Mutating a nanobody against ribosomal protein eS17

The target was eS17, a protein of the small ribosomal subunit, from the archaeal group Nitrososphaerota.

Target sequence, possibly a single domain: MGKVRTRKVKVLAKEILERYPNEISRSFEENKTLAGKLLKGQVSKKLRNRVAGYLTALAKRLEEKQKKEAESVTTSEEGLGLKEGTI

Starting nanobody: QVQLQESGGGLVQPGGSLRLSCAASGRTISGYNASWFRQAPGKEREFVATARGIGGSTFYADSVQGRFTVSRDNAKNTVYLQMNSLKPEDTAVYYCAIGNVFRSIREPDYWGQGTQVTVSS

Predicted starting complex, target first:
């Protein structure tokens, strides 16, 4: 029953993503359950839901960005993106 | 610390198939985007396919869509590329790579040493 006013949604979400990235999904309900489990006793339900919402939005945005990255024509402007093959 | 070792390359006739494997060590691949790239002689390295770490979606370059299938087995810490209906244009060194799920799938963090695939009659 403590106050968690000093924690930010992004800080908590980043920690979950860094430690458990393979458990995050595009489903808000799945991410809410995950956040609830990992943050049990540390945050209010309101903050847990905001963290889950942030994770869900991030997963959707990353999927769309990466779908577009894969769909780029090699003769387009993105052909330059592979120029720097850094090994 | 992370090491990626590709295998399964070789010489194959046009229309044939190969399956590449990439064994990872030093770190679990769960939580990474796992990708394949290729580089033909005199050309820039190009993206081939990715098996994403978040959500499990797979994405392919247009040139291989419908012919190649990327997959991963996190329990075996291994990434695969099934290559069907191979063409001479697919001749290249194929590289396995993994990257943070936040990075562009075209800019992975760790790379393997590559395995040669040659498609020739």
């Amino acid at each position: 029953m403590g106050k968690v006013r000093t924690r930010k949604v992004k800080v908590l979400a980043k920690e979950i993503l860094e430690r458990y990235p393979n458990e995050i999904s595009r489903s808000f309900e799945e991410n809410k359950t995950l956040a609830g489990k990992l943050l049990k006793g540390q945050v209010s339900k309101k903050l847990r839901n905001r963290v889950a919402g942030y994770l869900t939005a991030l997963a959707k945005r990353l999927e769309e960005k990466q779908k577009k990255e894969a769909e780029s024509v090699t003769t387009s402007e993105e052909g330059l993106g592979l120029k720097e093959g850094t090994i | 610390q992370v090491q990626l070792q590709e295998s399964g390359g070789g010489l194959v006739q046009p229309g044939g198939s190969l399956r590449l494997s990439c064994a990872a060590s030093g770190r679990t691949i769960s939580g990474y985007n796992a990708s394949w790239f290729r580089q033909a002689p005199g050309k820039e390295r190009e993206f081939v396919a990715t098996a994403r770490g978040i959500g499990g979606s797979t994405f392919y370059a247009d040139s291989v869509q419908g012919r190649f299938t990327v997959s991963r087995d996190n329990a075996k810490n291994t990434v695969y590329l099934q290559m069907n209906s191979l063409k001479p244009e697919d001749t290249a060194v194929y590289y396995c790579a993994i990257g943070n799920v936040f990075r562009s799938i075209r800019e992975p963090d760790y790379w393997g040493q590559g395995t040669q695939v040659t498609v020739s009659s």

The site was mostly helical, combining the target's nonpolar Leu17, Leu58 and Leu62 with a largely polar stretch from Glu63 to Ala70. The nanobody approached it mainly through two of its three binding loops, CDR2 and CDR3. Numbering is sequential along each chain and follows no antibody scheme.

All structures and outcomes here were computed, and none was tested experimentally. Each variant was made from, and compared with, the best design so far, called the reference.

1. F59N replaced a CDR2 phenylalanine that lay against the target's Glu63, Gln66, Lys67 and Ala70. Against the reference, it was predicted to give a poorer binder. The variant could not be placed reliably, but a small polar amide probably could not cover the helix as the ring had.

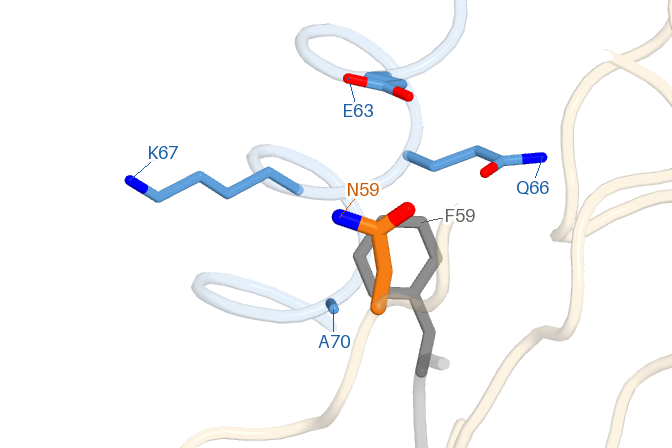
F59N, with the old side chain in gray, the new one in orange, and target Glu63, Gln66, Lys67 and Ala70 in blue. Only one of the repeated predictions is pictured each time, with dashes for its possible hydrogen bonds; only those that persist from model to model count as bonds in the text.

2. F102W enlarged a CDR3 ring that rested on the target's Leu17, Leu58 and Leu62. Predicted affinity was neither clearly gained nor lost, so Phe102 stayed. Tryptophan's contacts were uncertain, though the leucine patch may have accepted either aromatic side chain.

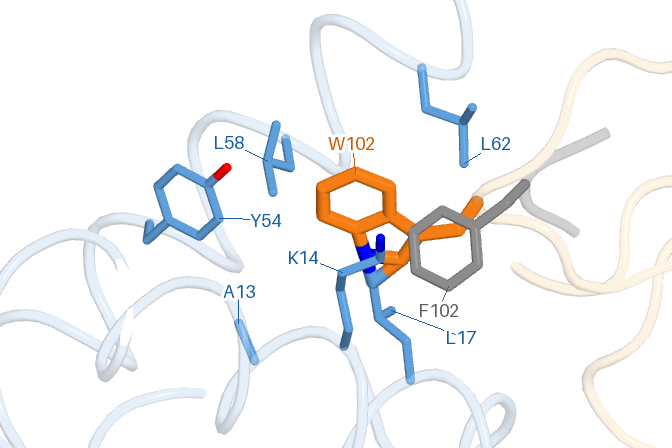
F102W with target Leu17, Leu58 and Leu62.

3. R106Y replaced a CDR3 arginine that hydrogen-bonded to the backbone of target Glu69. Modeling suggested that the binder lost affinity. No dependable structure emerged, but a broad, rigid ring may have been awkward to fit near the end of the target helix.

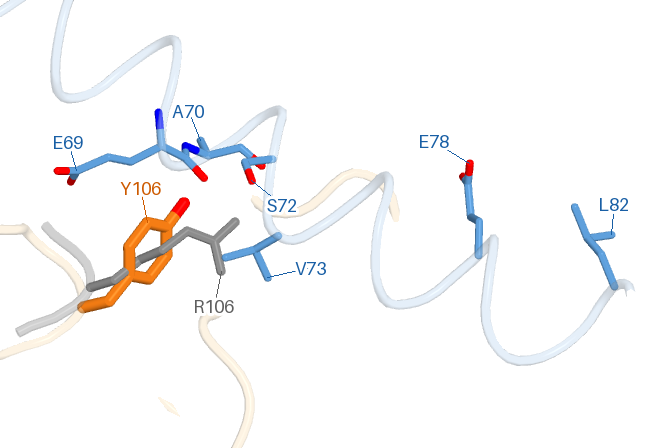
R106Y with target Glu69, Ala70 and Ser72.

4. F59H put a smaller, more polar ring where the binder's Phe59 met target Glu63, Gln66, Lys67 and Ala70. Under this variant, interaction was expected to be disfavored. Histidine's placement was unresolved, but the result hinted that hydrophobic surface mattered more than simply having a ring.

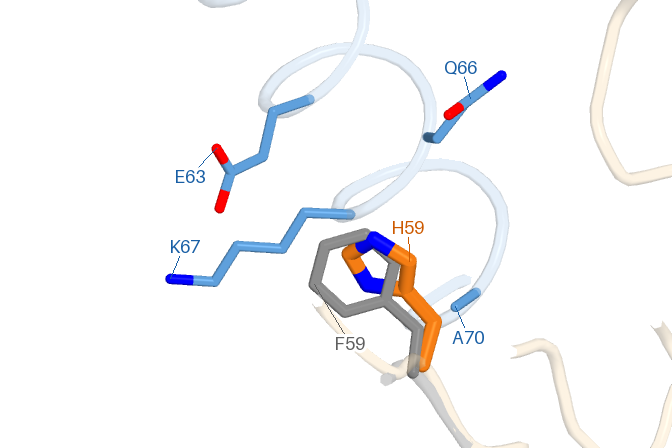
F59H laid onto the reference pose, with target Glu63, Gln66, Lys67 and Ala70.

5. R106K kept the positive charge on the side chain that bonded to the backbone of target Glu69. It was predicted to leave binding about unchanged and was not adopted. Lysine retained that bond and packed against Glu69, while the binder shifted and its Ser30 backbone bonded to target Asn22. One flexible cation apparently stood in for another.

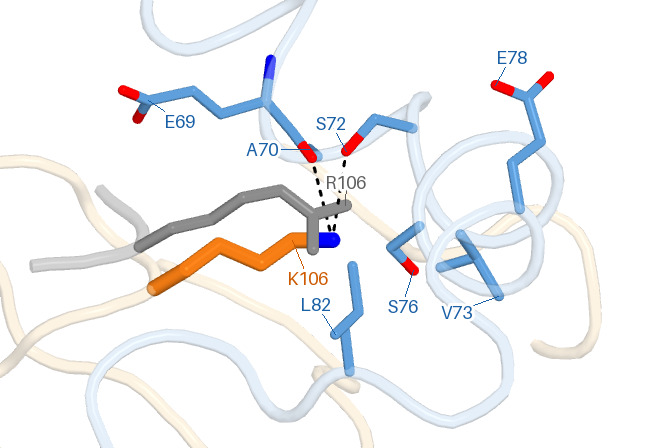
R106K with target Glu69, Ala70 and Ser72.

6. I105N changed a CDR3 isoleucine that nestled against target Gln66, Glu69 and Ala70 and hydrogen-bonded to Glu69 through its own backbone. As a result, computed affinity was lost. The new contacts could not be trusted, but since asparagine is similar in size, its polarity was the likelier problem.

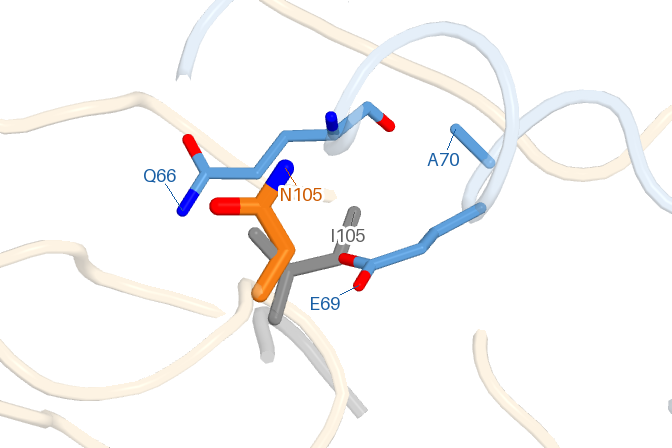
I105N laid onto the reference pose, with target Gln66, Glu69 and Ala70.

7. S104E replaced a CDR3 serine that hydrogen-bonded to target Glu69. Modeling suggested that affinity fell. The binding geometry was uncertain, but exchanging a hydroxyl for a carboxylate plausibly removed a hydrogen-bond donor and brought two negative charges together.

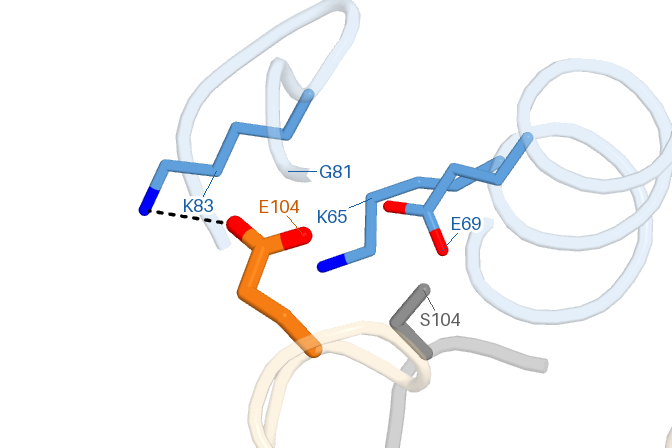
S104E with target Lys65 and Glu69.

8. R52P replaced a CDR2 arginine that leaned on target Glu63 and hydrogen-bonded to Gln66. Interaction was expected to be essentially unaffected, and Arg52 stayed. In a shifted pose, proline touched target Gln66 and binder Ile54 reached target Leu62, while binder Val101 and Arg103 lost their backbone bonds to Gln66. New packing may have offset the missing bonds.

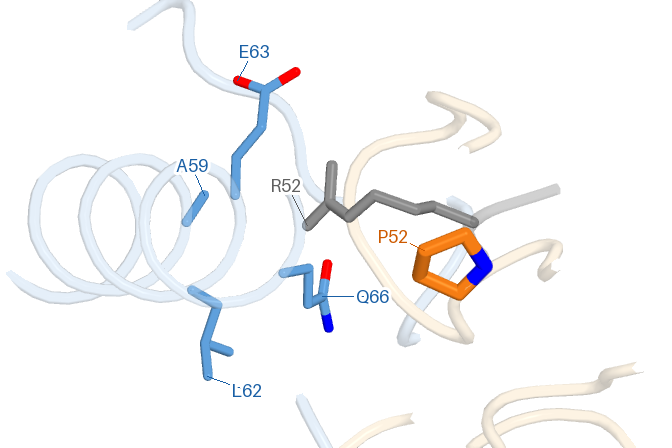
R52P with target Leu62, Glu63 and Gln66.

9. R106V put a short, branched side chain where arginine had bonded to the backbone of target Glu69. The variant was predicted to bind about as well as the reference, which was retained. Although its pose was unclear, valine's side chain cannot hydrogen-bond, so both that bond and the charge seemed dispensable.

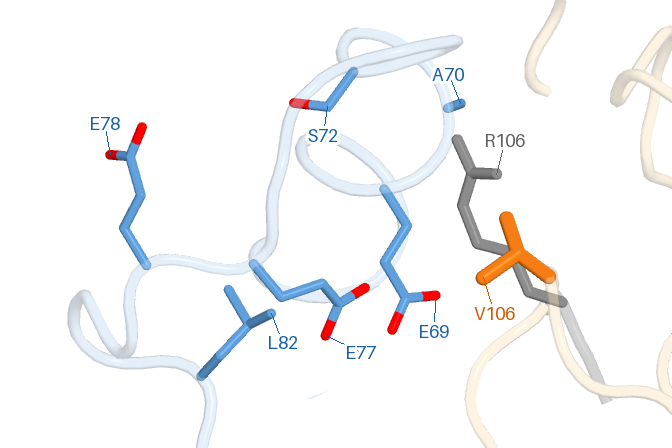
R106V with target Glu69, Ala70 and Ser72.

10. F59Q substituted a flexible amide for the ring spanning target Glu63, Gln66, Lys67 and Ala70. Predicted affinity was lost as a result. There was no reliable pose to inspect, but a third polar replacement faring worse strengthened the case for nonpolar packing here.

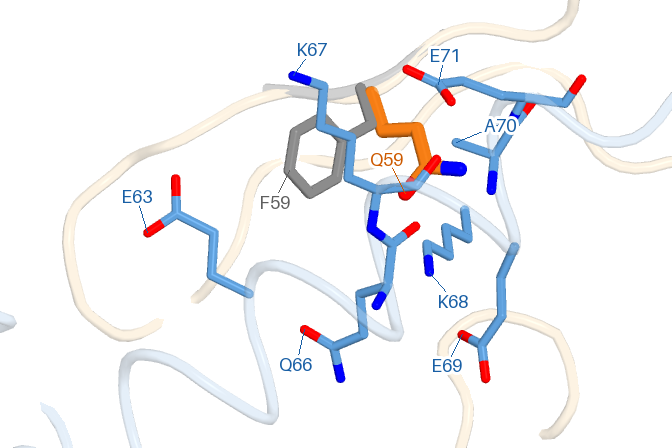
F59Q laid onto the reference pose, with target Glu63, Gln66, Lys67 and Ala70.

11. I105Q introduced a longer amide in place of the isoleucine beside target Gln66, Glu69 and Ala70. Modeling suggested that the binder lost affinity. Its contacts remained undetermined, but glutamine's reach apparently did not make up for isoleucine's branched hydrocarbon surface.

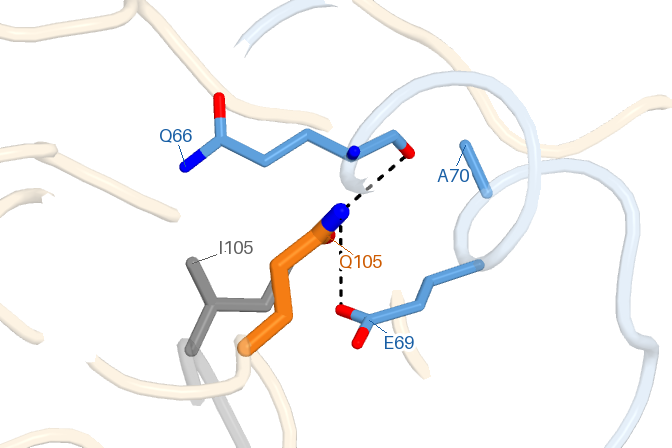
I105Q with target Gln66, Glu69 and Ala70.

12. V101M lengthened a CDR3 residue whose backbone hydrogen-bonded to target Gln66. Interaction was predicted to be strongly favored, and this variant replaced the starting design as the reference. Methionine kept the bond and reached target Pro21, while binder Arg106 gained a hydrogen bond to the backbone of target Ser72. Covering the nonpolar proline ring probably contributed.

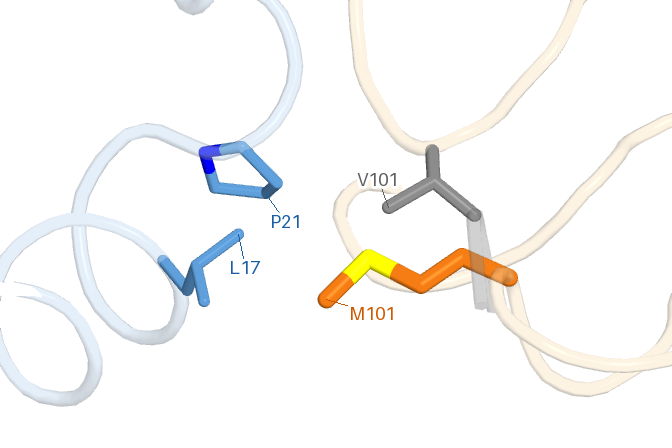
V101M with target Leu17 and Pro21.

13. G31T added a side chain in the CDR1 loop, where glycine only grazed target Pro21. It was predicted to give a better binder and was carried forward alongside Met101. Threonine merely brushed target Glu18 and Pro21, so the contacts did not explain the gain; replacing flexible glycine may have steadied the loop.

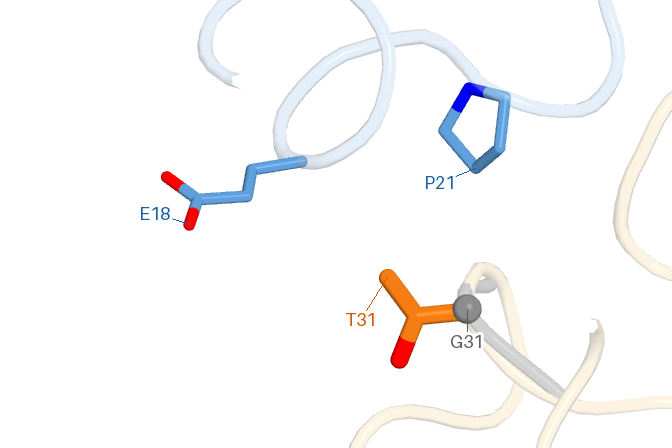
G31T, with the earlier binder laid onto the new pose beside target Glu18 and Pro21.

14. F102S removed the CDR3 ring that now rested on target Leu17 and Leu58. A large amount of computed affinity was lost, and the reference stood. The variant had no trustworthy pose, but small, polar serine probably left the leucines uncovered. Together with the tolerated tryptophan, this pointed to a need for hydrophobic bulk.

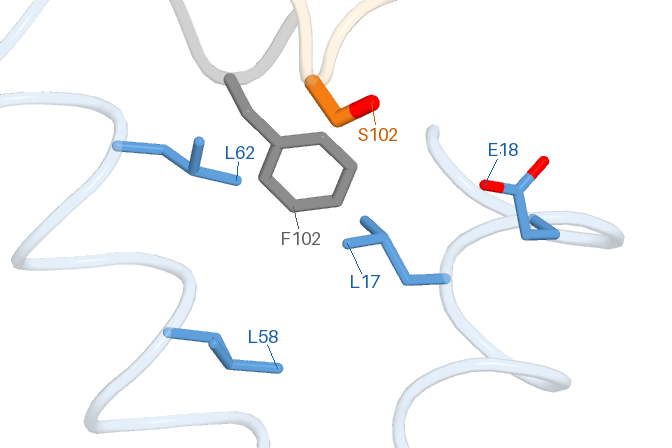
F102S with target Leu17, Leu58 and Leu62.

15. G53P+G55F+M101V changed two CDR2 glycines and restored valine in CDR3. Through their backbones, Gly53 had hydrogen-bonded to target Asn22, and Gly55 to target Pro21 and Ile24. Met101 had touched target Leu17 and Pro21 and bonded through its backbone to Gln66. Modeling suggested a large gain in affinity, and the variant became the reference. In a shifted pose, Pro53 sat against target Pro21 and Asn22, while Phe55 spread across target Ile24, Ser25, Arg26, Ala59, Lys60 and Glu63. Val101 kept the Gln66 bond and touched Pro21, which evidently no longer required methionine. Binder Thr31 and Ile54 also packed against Pro21, and binder Arg52 formed a salt bridge with target Glu63. Meanwhile, binder Ile54 and Phe59 lost their packing on target Leu62 and Glu63, respectively, and binder Asn74 lost a hydrogen bond to target Asn22. Broader packing and a stiffer loop plausibly outweighed these losses, but no single mutation could be credited.

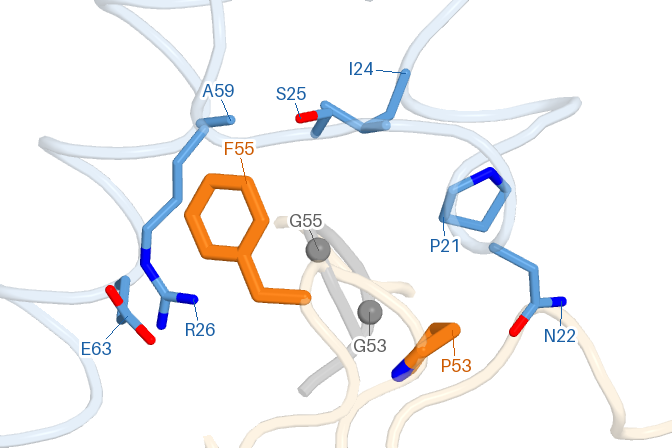
G53P+G55F with target Pro21, Asn22, Ile24, Arg26 and Glu63.

16. N33Y+I105Q+R106K altered CDR1 and CDR3 together. Asn33 had only skimmed target Gln66, Ile105 had lain against target Gln66, Glu69 and Ala70, and Arg106 had touched Glu69 and bonded to its backbone. Interaction was expected to be strongly disfavored, and the mutations were dropped. No reliable contacts could be assigned. I105Q was a reasonable suspect, having fared worse alone whereas R106K had been neutral, but N33Y was never tested separately.

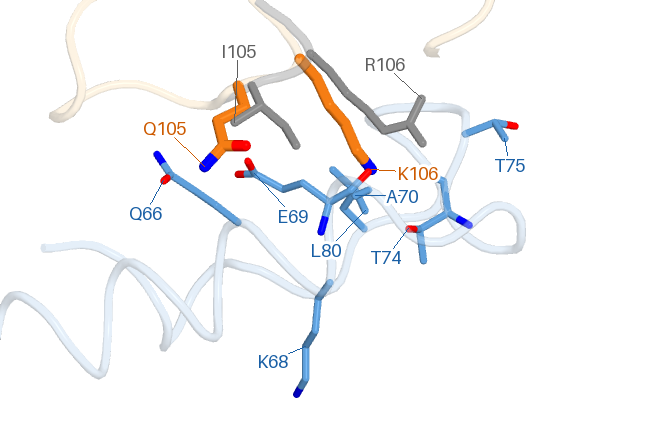
I105Q+R106K laid onto the reference pose, with target Gln66, Glu69 and Ala70.

The best design overall was variant 15, which differed from the start by G31T+G53P+G55F. It was predicted to bind far better than the starting nanobody, and its interface was modeled with confidence.

Final sequence: QVQLQESGGGLVQPGGSLRLSCAASGRTISTYNASWFRQAPGKEREFVATARPIFGSTFYADSVQGRFTVSRDNAKNTVYLQMNSLKPEDTAVYYCAIGNVFRSIREPDYWGQGTQVTVSS

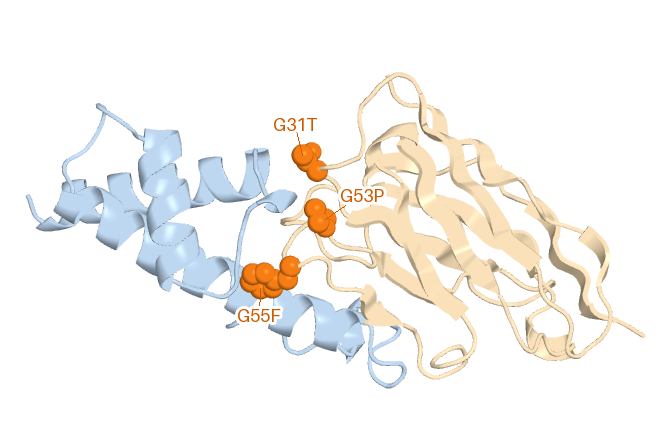
The final complex, with the target in pale blue, the binder in pale orange and the side chains that differ from the start as orange spheres.

For this target, the predictions favored hydrophobic side chains at three binder positions: phenylalanine at 59 and isoleucine at 105 against the target helix around Gln66 and Ala70, and a large aromatic at 102 on the leucine patch. They also favored threonine at 31 and, as a set, Pro53, Phe55 and Val101, which covered target Pro21 and its neighboring loop. Methionine at 101 helped with the original CDR2, but valine reached Pro21 in the final pose.

Polar contacts surrounded this packing in the model. Binder Arg52 and Ser57 engaged target Glu63, the CDR3 backbone bonded to target Gln66, and binder Ser104 bonded to target Glu69. Binder positions 52 and 106 allowed some freedom, with proline tolerated at the first and lysine or valine at the second. The predictions argued against polar replacements at 59 and 105, a small polar residue at 102, an acid at 104 and tyrosine at 106.